A minibinder against an Hpt domain

A histidine sits on a helix at the heart of this site, and in Hpt domains such a histidine typically relays a phosphoryl group. Our target is an Hpt domain-containing protein from Lawsonibacter, and our binder has 81 residues. Every structure and binding effect here is a prediction, not a measurement, and may be mistaken.

Here is the target: MEQNRWDALQNAGIDLPDALRRMAGNTELLEKFLMRFPEDDNFGILGRALDGADWDTALIAVHTLKGISGNLGMGRLCQCCCRMVEQLRAGDTAGARASYNELAGVYRALCGALKGGV

And here is the starting binder: SEDDEEIFEELIEAVRKYAELLDNLHGSGKVVKFYEEKVKKLSPEQRKKAVELYKELKAAGLSEKVIAEFLFPIISAYASN

Predicted complex (target, then binder):
Amino acid sequence: MEQNRWDALQNAGIDLPDALRRMAGNTELLEKFLMRFPEDDNFGILGRALDGADWDTALIAVHTLKGISGNLGMGRLCQCCCRMVEQLRAGDTAGARASYNELAGVYRALCGALKGGV
Amino acid sequence: SEDDEEIFEELIEAVRKYAELLDNLHGSGKVVKFYEEKVKKLSPEQRKKAVELYKELKAAGLSEKVIAEFLFPIISAYASN
Repeated sequence: MEQNRWDALQNAGIDLPDALRRMAGNTELLEKFLMRFPEDDNFGILGRALDGADWDTALIAVHTLKGISGNLGMGRLCQCCCRMVEQLRAGDTAGARASYNELAGVYRALCGALKGGV
Repeated sequence: SEDDEEIFEELIEAVRKYAELLDNLHGSGKVVKFYEEKVKKLSPEQRKKAVELYKELKAAGLSEKVIAEFLFPIISAYASN
């Protein structure tokens, strides 16, 4: 990975050293999954599930995003996902819908940063 | 091949264990059921793609937990098309 791209992704809030450790030092795999991240449809699934009050689907989608973001060093997104998981588990569906705006903003910023390096 | 079939069963079991962990955390059986329905819909080509990715991740030395966390959404996406 080029140093300028590394720095840009770090400035976008991706903890690349942590993500690389989780990838067992394999930079090529890390790049592969970072490039794949914007193509994953769980964010779309989450938004539609929350809108349609499909709380089981929303929980699966947001928990999946939590796992992906945690492994890719996307700490702020992972934190947003953790909060929504706890809201949905507690039956706080209104809270989960309200939390969506911050989660979506963080998600879209990460996708913008990842696509900008192409 | 027999080796690819065995590897496929191994990867499906690893991802099922992750789905079971999620179900245990949420007190449900819906994640495993969701996953099993997706696995049933995999084409032979999609199974081959899953096997090759699993081999790549194992060869890289990733833990079973990390492998399952990445494979779960990928397998689910394969079956959604």

That histidine is the target's His63, met by the binder's first helix. The binder's third and fourth helices reach a greasy patch made of the target's Met23, Leu29 and Phe33. Each trial makes substitutions in the running best binder.

We begin with Val66→Thr/Phe70→Leu, which makes for a far better predicted binder. Threonine keeps valine's shape and adds a hydroxyl, which hydrogen bonds to the target's Asn71. Leucine retains the target's Met23 and Phe33 while letting go of Asn71 and Leu72. The gain may come from giving that amide a polar partner, from relieving crowding, or both. We carry both substitutions forward.

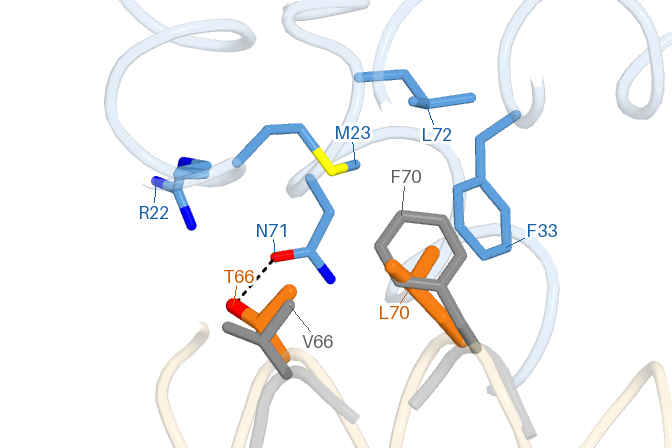
Phe70→Leu and Val66→Thr near the target's Met23, Phe33 and Asn71, with old side chains gray, new ones orange and target residues blue. These views use one predicted model apiece and draw its polar contacts as dashes; the text counts only contacts that most of the models share.

Relative to the running best, Leu71→Ile/Ala77→Val seems to strongly disfavor complex formation in the model. Neither side chain at binder position 71 holds a contact, and Val77 only grazes the target's Asp40, Asp41 and Asn42. The binder's Ile74 loses the target's Phe33. Two β-branched residues may strain this helix, but the contacts hardly explain so large a drop.

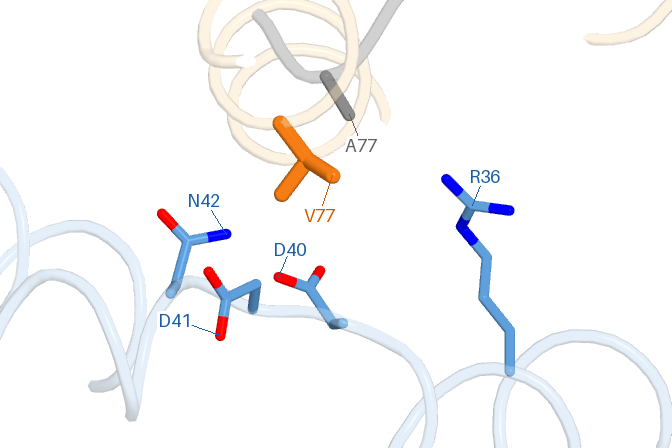
Ala77→Val beside the target's Arg36, Asp40, Asp41 and Asn42.

Val31→Ile/Glu56→Val/Leu62→Val yields a binder predicted to be tighter. The three positions keep their respective target partners, Ile60, Leu29 and Met23, although position 56 gives up a salt bridge to the target's Lys32. Perhaps nonpolar fit matters more here than an exposed charge pair, but we can't divide the credit. All three join the running best.

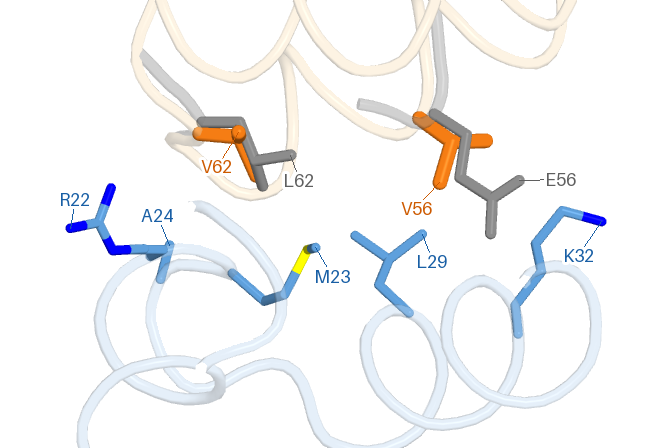
Leu62→Val and Glu56→Val near the target's Met23, Leu29 and Lys32.

Predicted binding strength for Phe34→His/Ala77→Leu is lower than for the running best. Histidine still meets the target's Ile60, though with a more polar ring. Leucine reaches the target's Asn42, Ile45 and Thr64, while the binder's Ile74 slips off the target's Phe33. The new contacts may come at the expense of better ones.

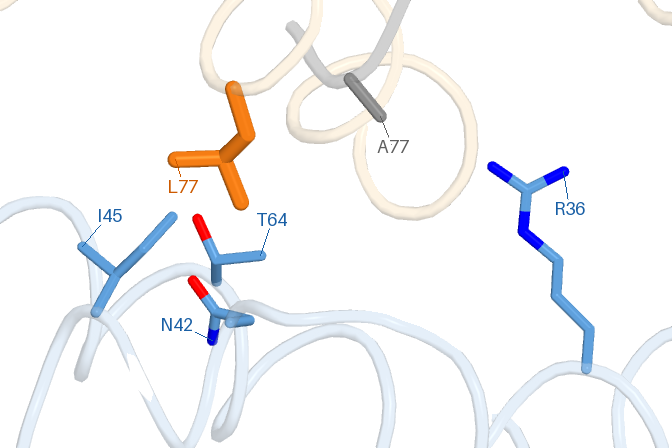
Ala77→Leu with the target's Arg36, Asn42, Ile45 and Thr64.

Against the target, Asn24→Asp/Ser80→Ala makes for an essentially unchanged binder, as modelled. Neither position engages the target before or after, which probably explains it. We keep the running best.

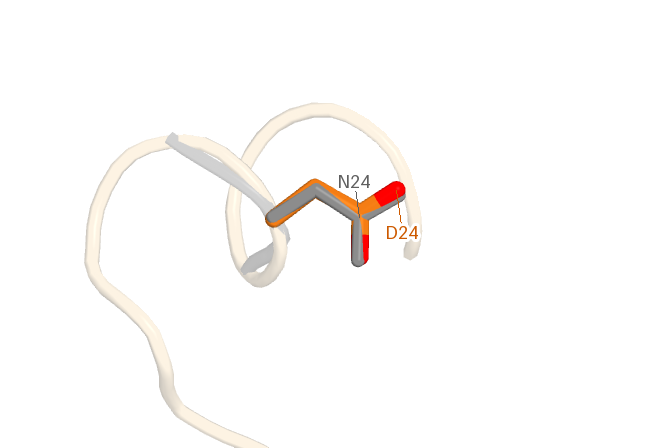
Asn24→Asp, with no target residue near enough to draw.

Leu22→Ser/Asn24→Asp is predicted to disfavor complex formation. Serine hydrogen bonds to the target's His63, as does the binder's Tyr18 now, but the binder's His26 loses its own bond there, and its Ile31 and Phe72 leave the target's Ile60. Asp24 again touches nothing and seemed harmless before, so the likelier culprit is losing leucine's bulk against the histidine ring.

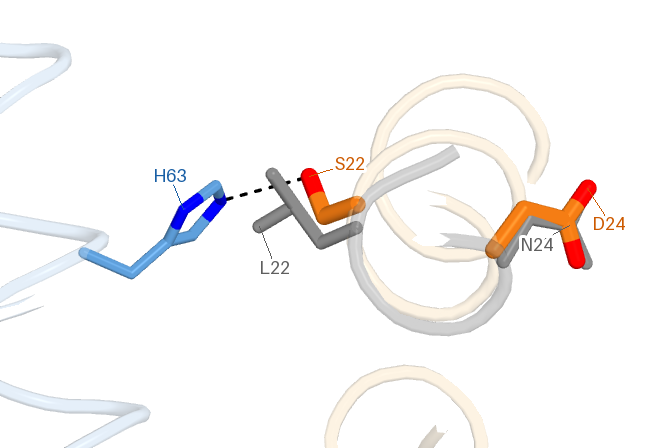
Leu22→Ser and Asn24→Asp, with the target's His63.

Val62→Gln/Leu70→Ile, applied to this binder, yields a far looser predicted complex. Both positions abandon the target's Met23, and position 70 also loses Phe33, making a backbone hydrogen bond to Asn71 instead. The pose shifts, and the binder's Thr66 loses its bond to that asparagine. This patch appears to need both greasiness and the proper shape.

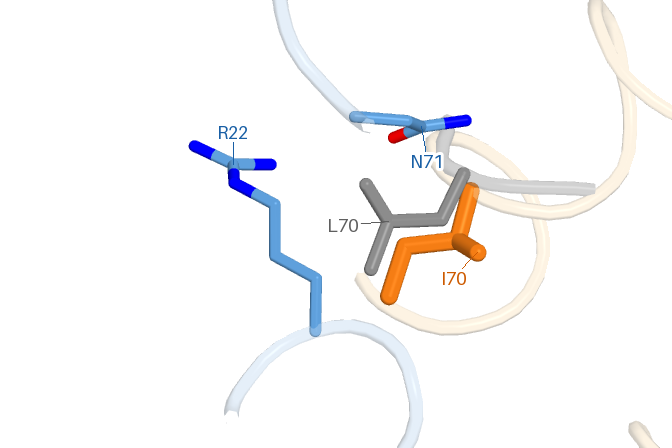
Leu70→Ile near the target's Arg22 and Asn71, with the old binder laid onto the new pose.

Binding strength for Thr66→Lys/Glu69→Asp is computed to be far lower. Both original residues hydrogen bond to the target's Asn71; lysine is much longer than threonine, and aspartate is shorter than glutamate. The variant can't be placed reliably, so broken bonds to Asn71 are only a plausible explanation.

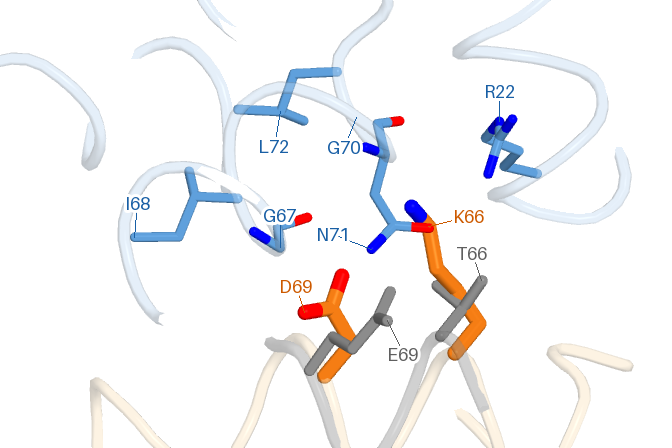
Thr66→Lys and Glu69→Asp near the target's Arg22, Gly67 and Asn71, with the variant laid onto the earlier pose.

Gly27→Met/Leu53→Tyr/Ala77→Val makes for a worse predicted binder. Tyrosine keeps the target's Phe33 and adds Lys32, valine reaches its Asn42 and Ile45, and position 27 stays out of contact. These contacts don't explain the decline, though replacing a loop glycine could strain the binder.

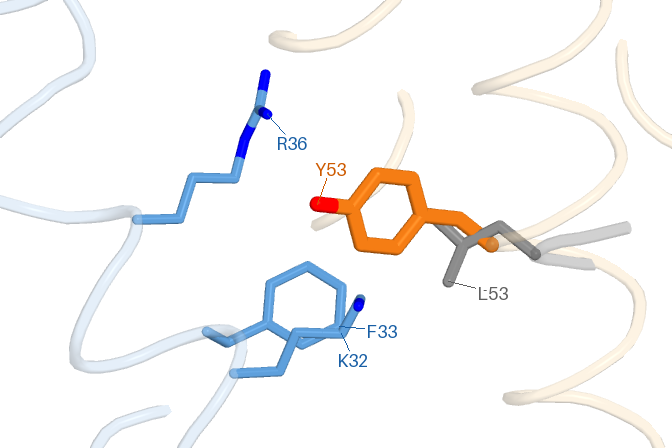
Leu53→Tyr with the target's Lys32, Phe33 and Arg36.

Relative to the running best, Tyr18→His/Pro73→Leu/Ala77→Val seems to strongly disfavor the modelled complex. Position 18 loses its faint touch on the target's His63 and Gly67. Proline rests on the target's Thr64 and Ile68, whereas leucine leaves Thr64 and extends to Phe33 and Asp40. Valine meets the target's Glu39 and Asp40, so greasy groups now face carboxylates, probably a poor match.

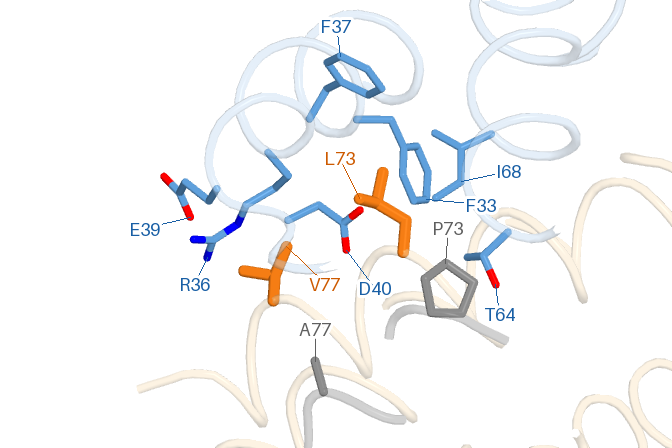
Pro73→Leu and Ala77→Val near the target's Phe33, Glu39, Asp40, Thr64 and Ile68.

Tyr18→His/Lys49→Glu/Pro73→Leu yields a looser predicted binder. Positions 18 and 49 make no lasting contact, and this time leucine keeps proline's partners. Elsewhere, though, the binder's Ile31, Leu57 and Glu69 lose the target's Ile60, Phe33 and Gly67, respectively. A larger residue at 73 may prop the surfaces apart.

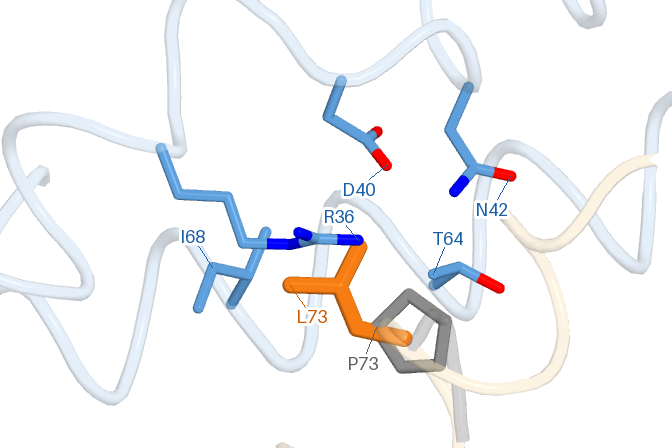
Pro73→Leu with the target's Arg36, Thr64 and Ile68.

Predicted binding strength for Glu69→Ala/Phe72→Met is lower than for the running best. Alanine still lies against the target's Gly67 but can't hydrogen bond to Asn71. Methionine leaves the target's Ile60 and only brushes Thr64, and the binder's Ile31 leaves Ile60 too. A new bond from the binder's Tyr35 to Thr64 apparently doesn't compensate.

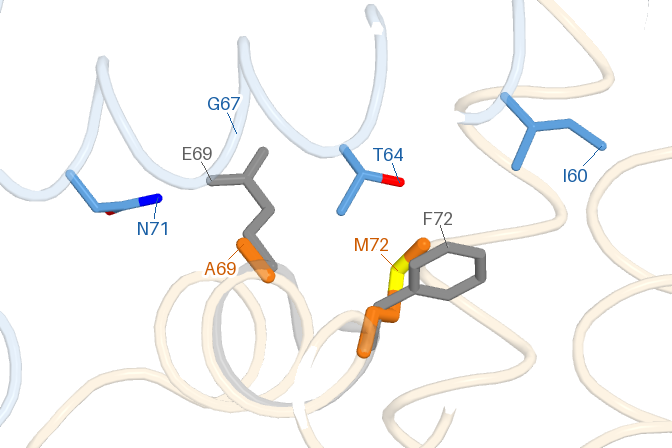
Glu69→Ala and Phe72→Met with the target's Ile60, Thr64, Gly67 and Asn71.

Against the target, Leu22→Val/Val56→Ser/Val62→Tyr makes for a far worse binder in the prediction. The original residues cover the target's His63, Leu29 and Met23, and their replacements are smaller, more polar and bulkier, respectively. No trustworthy pose emerges, so we can't say which mismatch matters.

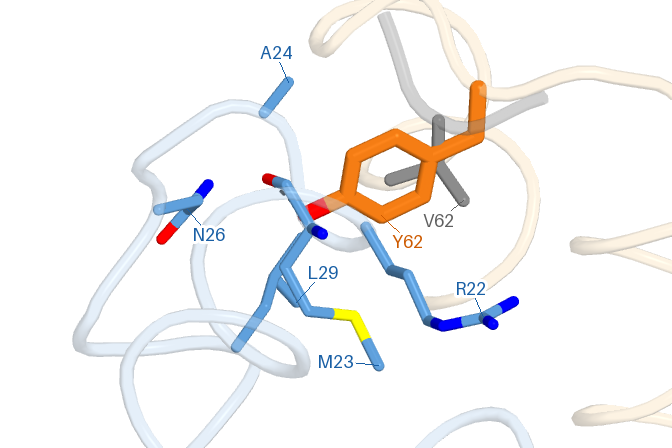
Val62→Tyr near the target's Arg22, Met23 and Leu29.

Ala60→Val/Leu70→Val/Ile74→Arg is expected to strongly disfavor complex formation. Val60 gains the target's Asn26, but the shorter Val70 no longer reaches Met23. Arg74 gives up the target's Phe33 and puts a positive charge beside its Arg36. Repulsion and thinner nonpolar cover probably both contribute.

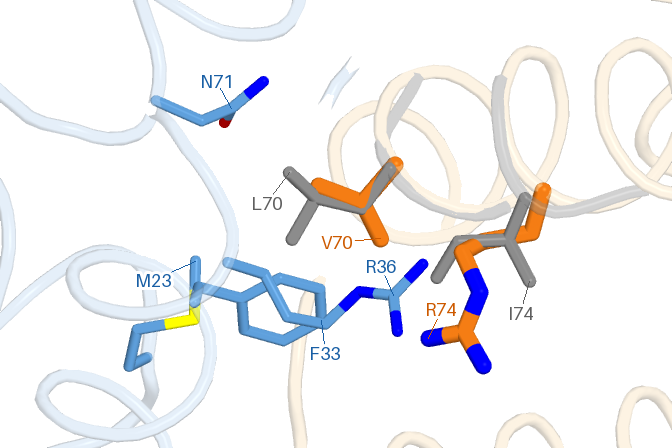
Ile74→Arg and Leu70→Val with the target's Met23, Phe33, Arg36 and Asn71.

Leu57→Ile/Phe72→Tyr, applied to this binder, yields a looser modelled complex. Isoleucine keeps the target's Leu29 and Phe33, while tyrosine moves from Ile60 to Thr64. The binder's Phe34 also loses Ile60, and its Lys30 no longer nestles against the target's Asp56. Even conservative substitutions seem able to unsettle their neighbors.

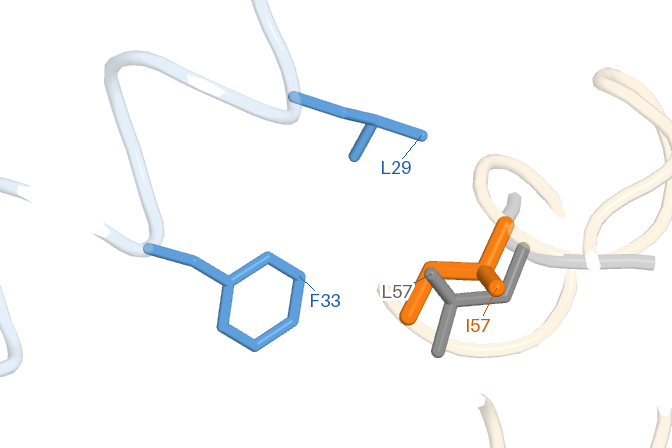
Leu57→Ile against the target's Leu29 and Phe33.

Binding strength for Val56→Ala/Pro73→Met comes out lower in the prediction. Alanine scarcely reaches the target's Leu29, which valine covers. Methionine keeps proline's partners and adds the target's Phe33 and Arg36. The cost could be lost cover on Leu29, or again excess bulk at 73.

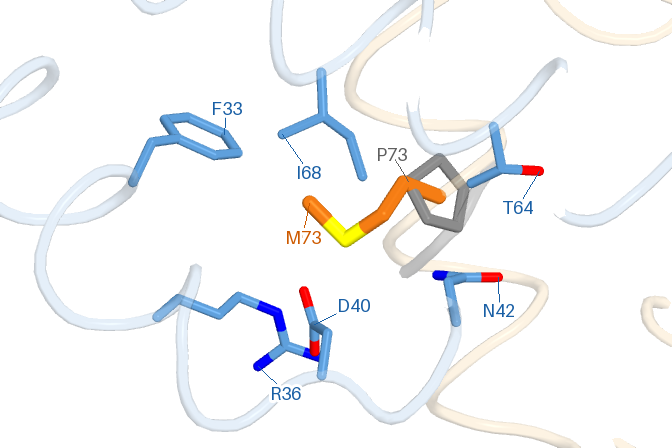
Pro73→Met among the target's Phe33, Arg36, Thr64 and Ile68.

Asn24→Asp/Phe72→Ala makes for a predicted binder about level with the running best, which we keep. Asp24 remains out of contact, alanine gives up the target's Ile60, and the binder's Leu25 settles against the target's Arg89. So the ring at 72 looks dispensable. The earlier declines with methionine and tyrosine may reflect their companion substitutions, or disturbance of neighbors around Ile60.

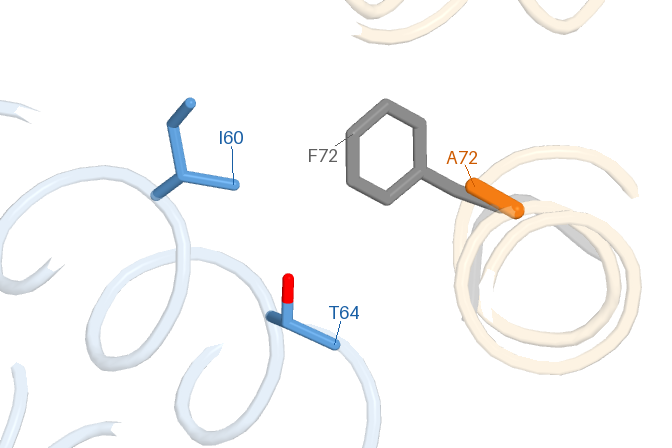
Phe72→Ala near the target's Ile60 and Thr64.

The overall best, then, carries Val31→Ile/Glu56→Val/Leu62→Val/Val66→Thr/Phe70→Leu. It is predicted to bind far better than the start, with a confidently modelled interface.

Here is its sequence: SEDDEEIFEELIEAVRKYAELLDNLHGSGKIVKFYEEKVKKLSPEQRKKAVELYKVLKAAGVSEKTIAELLFPIISAYASN

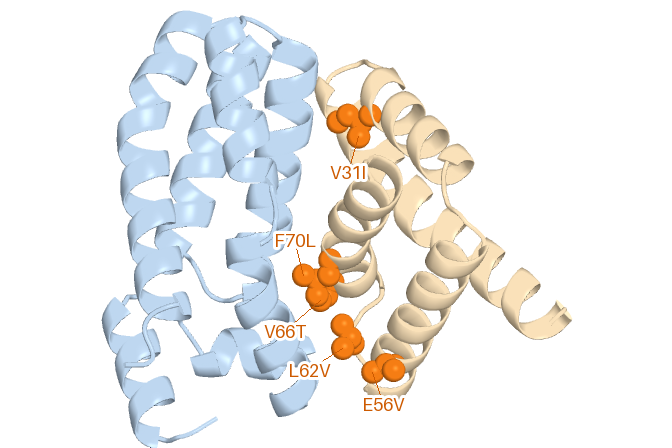
The whole final complex, with the target pale blue, the binder pale orange and side chains that differ from the start as orange spheres.

So what does this target want? Remembering that the substitutions come in groups, the predictions favor closely fitted aliphatic side chains over its Met23, Leu29 and Phe33: the binder's Val56, Leu57, Val62, Leu70 and Ile74. The target's Asn71 suits hydrogen bonding partners of suitable reach, the binder's Thr66 and Glu69. For the target's His63, they favor the binder's Leu22 against the ring and His26 bonding to it. The binder's Ile31 and Phe34 cover the target's Ile60, and its compact Pro73 fits over the target's Thr64 and Ile68. Binder positions 24 and 80 appear tolerant, and 72 accepts alanine.

The predictions argue against enlarging the binder's Pro73 or Ala77, putting β-branched residues at 70 or polar or bulky ones at 62, shrinking 22 or Val56, and placing positive charge beside the target's Arg36. Throughout, they favor preserving a snug fit over simply reaching more of the target.